The target was a thioesterase from Mycobacteriaceae.

Target sequence: MVSGIDLAAMLHDAANDLVAELFGAADLNSLAKLVIRPVLRGISAVFDAPLTPGTPVIVGATLESLSRRSFELRTGAWMAQTRELVAHGGAAFVVVDAKSRKAVAVPENVTDALRRLRPALSASAKTSDNQ

Starting nanobody, numbered sequentially along the chain: EVQLVESGGGLVEAGGSLRLSCVASGLTSSIDSMAWFRQVPGQEREFVSHILVPFDDTYYADSVKGRFTISRDNAKNAMYLQMNELKPDDTAVYYCAAQSSWSRHLTKPSSYDFWGQGTQVTVSS

Computed backbone of the complex, before any changes:
């Protein structure tokens, strides 16, 4: 069976790929060189079903919540054939200025991109998972 | 909350085409997956197709694969089902469904939180 650590790594890889794309970086190394860059504050993983090694999966990330200086991504992994959820999780980021080491506002181009992932028809729409 | 409104159903001859639309309104920022199900009276709702909203990953029931195409327009919060080469067996009420949190089974009706009222598709022979 695929270990929980391996599942958590799959989820976090999806979050990292999205974050790199949002900040215009090719990878995590490039992301870490930006002056205004996201810093990981925490991750979570919940294991929903066992996964046999070699089973094809779909892994992805989307916006969970967005604040002035921070954002949270939600991650999921599904078996490609059965569409059963095998794991889900989250990653929380704070945006910092590397020189001052202070939290700063999420850049406007990043907030615009995050909103396009989950557009709202109402200005008062909530970003929480449920209710 | 999320509200879903289907349109585009109707009567069509076998071999014909229809395009269904589903427009989402309300708290749409919480939608993680959207799907089409269909139901013949006296039967359980049958999975037709779904799309994972953030990734545009699509999946189809074997009975419609190659004939139906699911798509979405993120700017309009709309999902579409292009139905080609329609058969009498495709006759059903078609429902749009949305999931606010990713759940265990993307092809099961019990995994979807929000439902439209349905639109009738009738395929004559």

All structures and outcomes described here are computed predictions, and none was tested in the laboratory.

The first candidate, Ser29Tyr in the binder's CDR1, ranked worse than the starting design, which remained the current lead. Ser29 had made a backbone hydrogen bond to target Arg118, and with tyrosine the nanobody could not be placed reliably. A bulky ring may have disturbed the way this loop met the target.

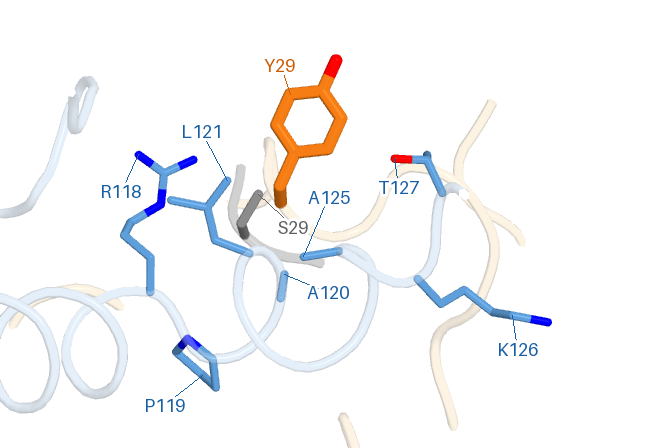
Ser29Tyr is shown near target Arg118 and Pro119, with the old side chain gray, the new one orange and target residues blue. Throughout, dashed lines are the polar contacts of just the one model drawn; a bond that most other predictions lack is treated as absent in the text.

Trp102Leu, in CDR3, was predicted to bind more weakly. The tryptophan had lain against target Thr62, Arg74, Thr75, Gly76 and Trp78, whereas the leucine candidate had no well-defined binding mode. Leucine probably could not cover this strand surface as a flat ring did.

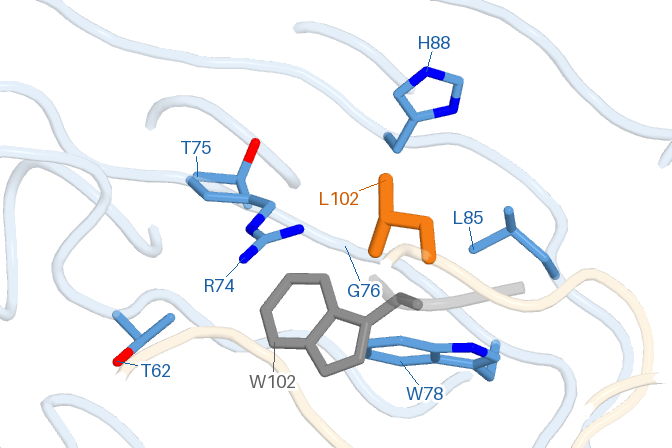
Trp102Leu is shown with target Thr62, Arg74, Gly76 and Trp78.

A candidate combining Tyr59Leu in CDR2 with Ser100Tyr, Trp102Ile and Leu106Trp in CDR3 had lower predicted affinity. Besides replacing the Trp102 ring, it removed the tyrosine that hydrogen-bonded to the backbone of target Gln81 and enlarged a residue resting against target Trp78 and Arg83. Ser100 had only grazed the target. The new arrangement was uncertain, and no single mutation could be blamed.

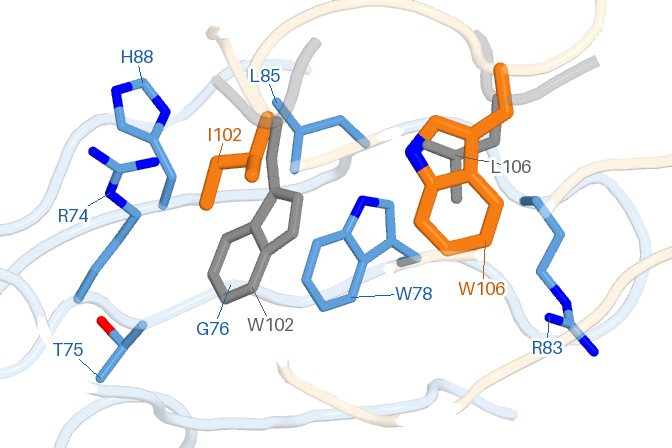
Trp102Ile and Leu106Trp are shown with target Arg74, Trp78 and Arg83.

Trp102Phe was predicted to be tolerated, ranking about level with the current lead, and was not carried forward. Phenylalanine kept the packing against target Arg74, Thr75, Gly76 and Trp78 but no longer reached Thr62, and binder Ser29 lost its bond to target Arg118. Set beside the leucine result, this suggested that a flat hydrophobic ring mattered here, perhaps because target Gly76 has no side chain and leaves room for one.

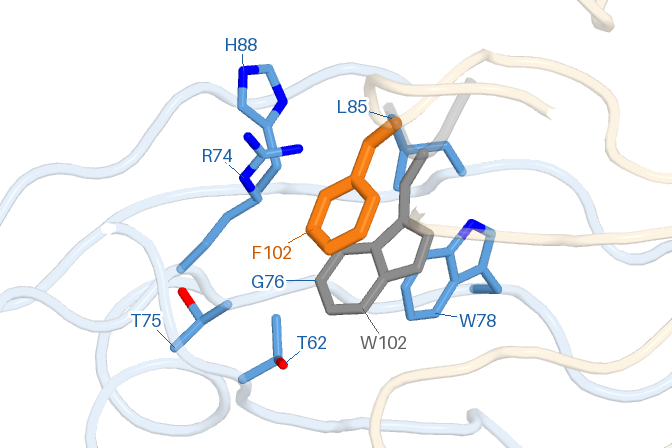
Trp102Phe is shown beside target Thr62, Gly76 and Trp78.

Ser101Gly, in CDR3, ranked far better and became the current lead. Both serine and glycine only brushed target Arg74, but the neighbouring binder residues gained contacts. Trp102 hydrogen-bonded to the backbone of target Thr75, Ser103 made a backbone hydrogen bond to target Trp78, and Arg104 formed a salt bridge with target Asp48. Glycine allows backbone angles that other residues disfavor, so it may have let the loop settle more closely against the strands.

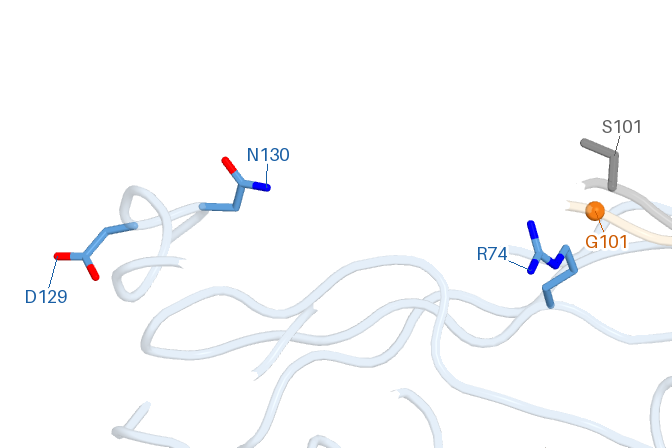
Ser101Gly is shown with target Arg74, Asp129 and Asn130.

Predicted affinity was much lower with Leu52Ala and Thr58Val in CDR2 plus Gly101Ser and Arg104Lys in CDR3. Leu52 had touched target Trp78, Arg104 had bonded to target Asp48 and Leu85, and Thr58 had made little contact. No dependable complex emerged. Undoing the helpful glycine probably contributed, although its effect could not be separated from the others.

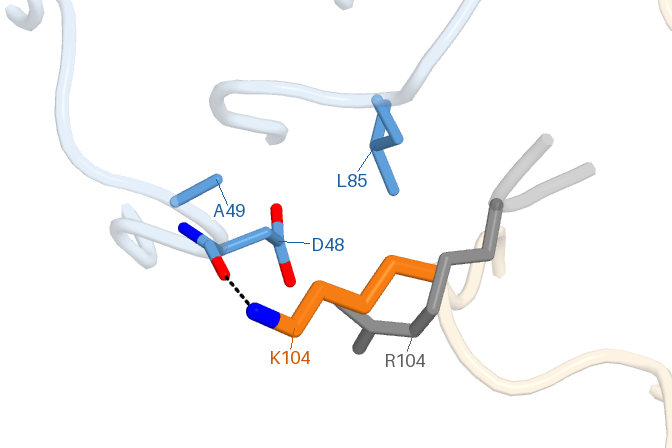
Arg104Lys is shown with target Asp48, Ala49 and Leu85.

Together, Leu27Val, Leu52Ile, Trp102Tyr and Ser103Phe were predicted to be very damaging. Leu27, in CDR1, had no stable contact, but the other three positions had all met target Trp78. Reshaping so much around one side chain may have spoiled the fit, though the mutant's placement was too uncertain to show how.

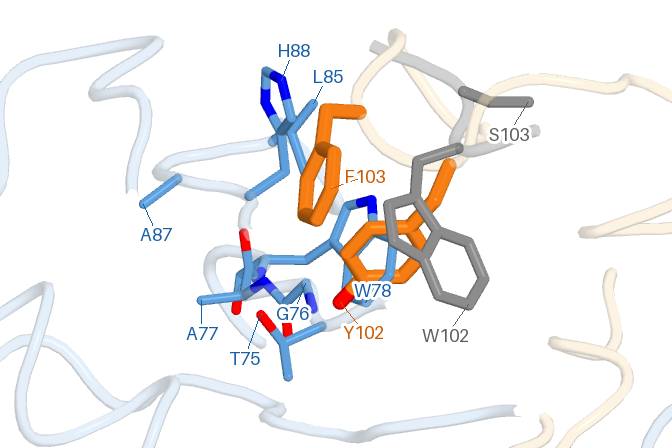
Trp102Tyr and Ser103Phe are overlaid on the earlier design's pose near target Thr75, Trp78 and Leu85.

The candidate carrying Phe55Lys, Tyr59Phe, Ser103Asp and Leu106Arg ranked far worse. Phe55, in CDR2, had covered target Gly60, Ala61 and Trp78, and Leu106 had lain against target Trp78 and Arg83. The mutations put charges at these hydrophobic contacts and at position 103, and removed the Tyr59 hydroxyl. Any of these changes could explain why no convincing binding mode remained.

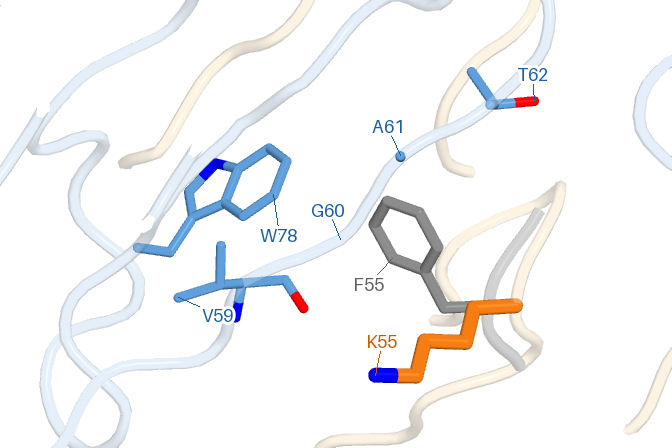
Phe55Lys is overlaid on the earlier design's pose near target Gly60, Ala61 and Trp78.

With Leu27Tyr, Ser30Thr, Tyr59Glu and Arg104Tyr, the nanobody was predicted to bind much more weakly. The two CDR1 residues had made little contact, whereas Tyr59 had engaged target Gln81 and Arg83, and Arg104 had paired with target Asp48. Losing that ring and that positive charge seemed the likelier cause, but the new contacts could not be assigned.

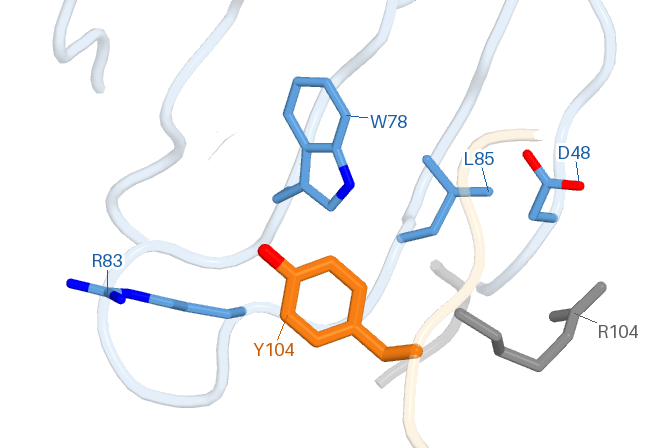
Arg104Tyr is shown with target Asp48, Arg83 and Leu85.

Leu52Phe and Pro54Ala in CDR2, with His105Phe and Ser111Gly in CDR3, gave much higher predicted affinity. This candidate, which retained Gly101, became the current lead. Phe52 still met target Trp78, Ala54 reached target Leu117 as well as Thr62, Phe105 stayed against target Glu84, and position 111 still made no lasting contact. Binder His50 gained a hydrogen bond to target Arg83, while Trp102 lost touch with target Leu85 and Arg104 lost its salt bridge to target Asp48. An aromatic partner for Trp78 and a less constrained CDR2 may have helped, but none of the four mutations was tried alone.

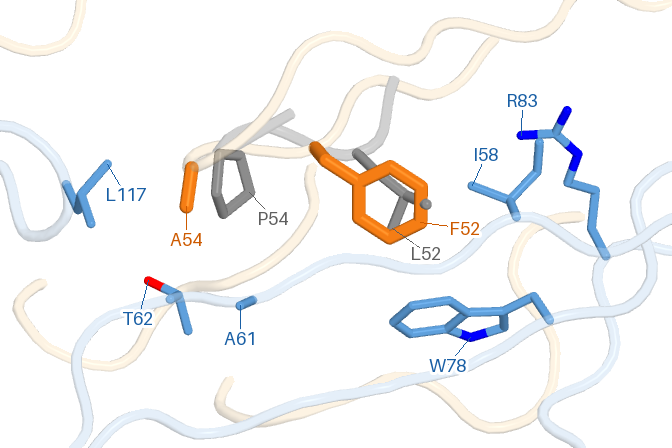
Pro54Ala and Leu52Phe are shown with target Thr62, Trp78 and Leu117.

The combination of Thr28Phe, Asp57Gln, Arg104Tyr and Leu106Asp was predicted to be very harmful. In the current lead, Asp57 formed a salt bridge with target Arg83 and Arg104 formed one with target Glu84, while Thr28 only skimmed target Ala120. The mutant had no clear orientation on the target, plausibly because both charge pairs were removed and a carboxylate replaced the leucine beside target Trp78.

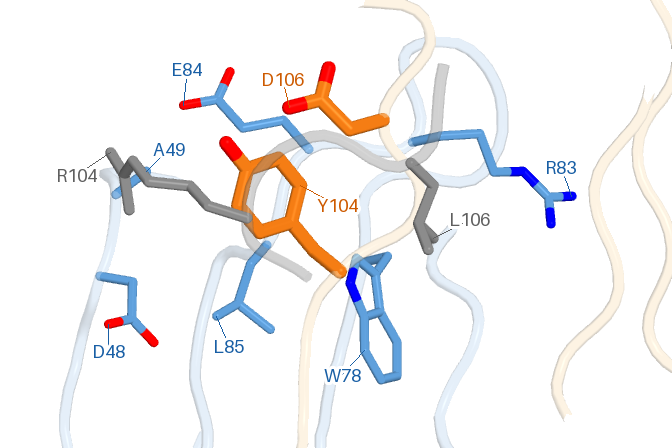
Arg104Tyr and Leu106Asp are overlaid on the earlier design's pose near target Asp48, Trp78, Arg83 and Glu84.

A candidate with Ser29Glu, Asp32Leu, Phe52Leu and Ala54Ser ranked far worse than the current lead. The salt bridge from Asp32, in CDR1, to target Arg74 disappeared, and the nanobody shifted. Leu32 lay against target Ala61, Thr62 and Trp78, Leu52 added target Ile58, and Ser54 bonded to the backbone of target Ala61. Binder Ser30 also gained hydrogen bonds. However, position 29 lost its bond to target Arg118, and binder Phe55, Asn74 and Trp102 came away from target Trp78, Pro119 and Thr62, respectively. The new contacts apparently did not make up for the old.

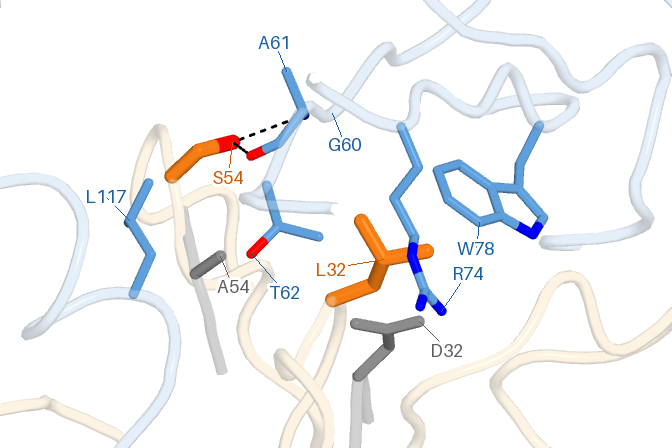
Asp32Leu and Ala54Ser are shown with target Ala61, Thr62, Arg74 and Trp78.

Leu106Phe alone made predicted affinity much lower. Phenylalanine still touched target Trp78 and Arg83, but the backbone-to-backbone hydrogen bond with Arg83 was gone, and binder His50 and Thr107 lost their contacts with that arginine. The larger ring probably disrupted this network, even as Phe52 and Trp102 gained packing elsewhere.

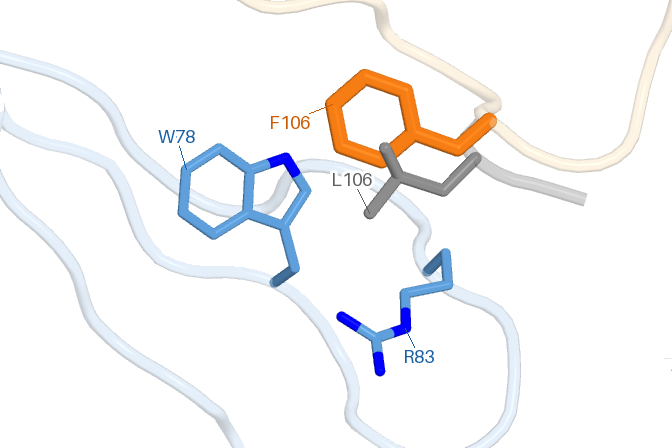
Leu106Phe is shown beside target Trp78 and Arg83.

Arg104Thr was predicted to weaken binding. Threonine preserved the backbone pairing with target Leu85 but lost the salt bridge to target Glu84 and the hydrogen bond to the backbone of target Asp48. Arginine's reach and positive charge seemed to suit these acidic loop residues.

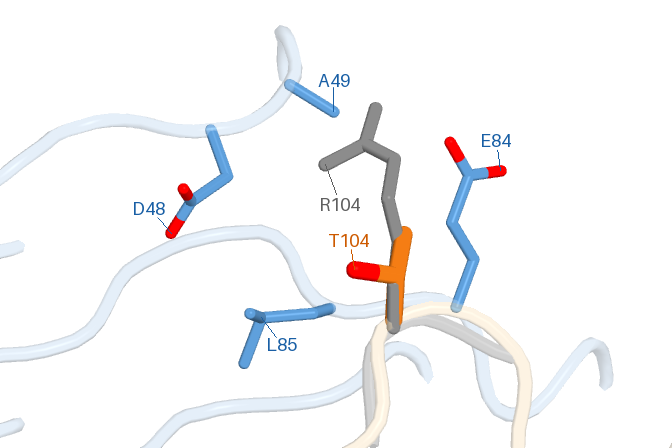
Arg104Thr is shown with target Asp48, Glu84 and Leu85.

Trp102His ranked far worse. Tryptophan had spanned target Thr62, Arg74, Thr75, Gly76 and Trp78 and bonded to the Thr75 backbone, while histidine gave no trustworthy complex. Since phenylalanine had been tolerated in the starting design, histidine's ring was probably too small or too polar.

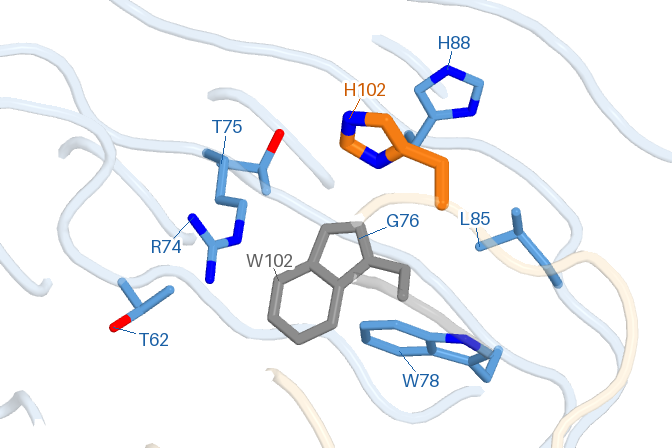
Trp102His is shown with target Thr62, Thr75, Gly76 and Trp78.

The best design overall carried Leu52Phe, Pro54Ala, Ser101Gly, His105Phe and Ser111Gly. It ranked far better than the start, and its interface was predicted with confidence.

Final sequence: EVQLVESGGGLVEAGGSLRLSCVASGLTSSIDSMAWFRQVPGQEREFVSHIFVAFDDTYYADSVKGRFTISRDNAKNAMYLQMNELKPDDTAVYYCAAQSGWSRFLTKPSGYDFWGQGTQVTVSS

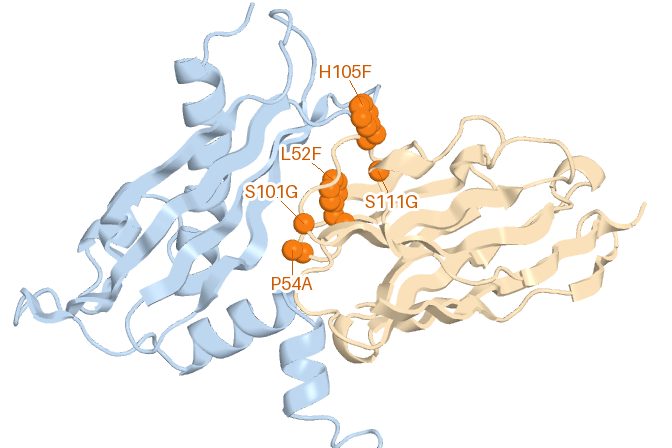
The whole final complex is shown with the target pale blue, the binder pale orange and the side chains that differ from the start as orange spheres.

The predictions favored a binder that surrounded target Trp78 with hydrophobic side chains: Phe52, Phe55, Leu106 and a large aromatic ring at 102. Glycine at 101 was the only mutation shown to help alone, while Phe52, Ala54, Phe105 and Gly111 were favored as a group. Around this core, complementary charges paired binder Asp32 with target Arg74, binder Asp57 with target Arg83, and binder Arg104 with target Glu84. Binder His50, Tyr59 and Thr107 also held target Arg83, and the CDR3 backbone bonded to the backbone of target Arg83 and Leu85.

Single mutations argued against tyrosine at 29, leucine or histidine at 102, threonine at 104 and phenylalanine at 106. Less directly, the combined mutations argued against putting charges into the hydrophobic core or removing the acidic partners of the target's arginines.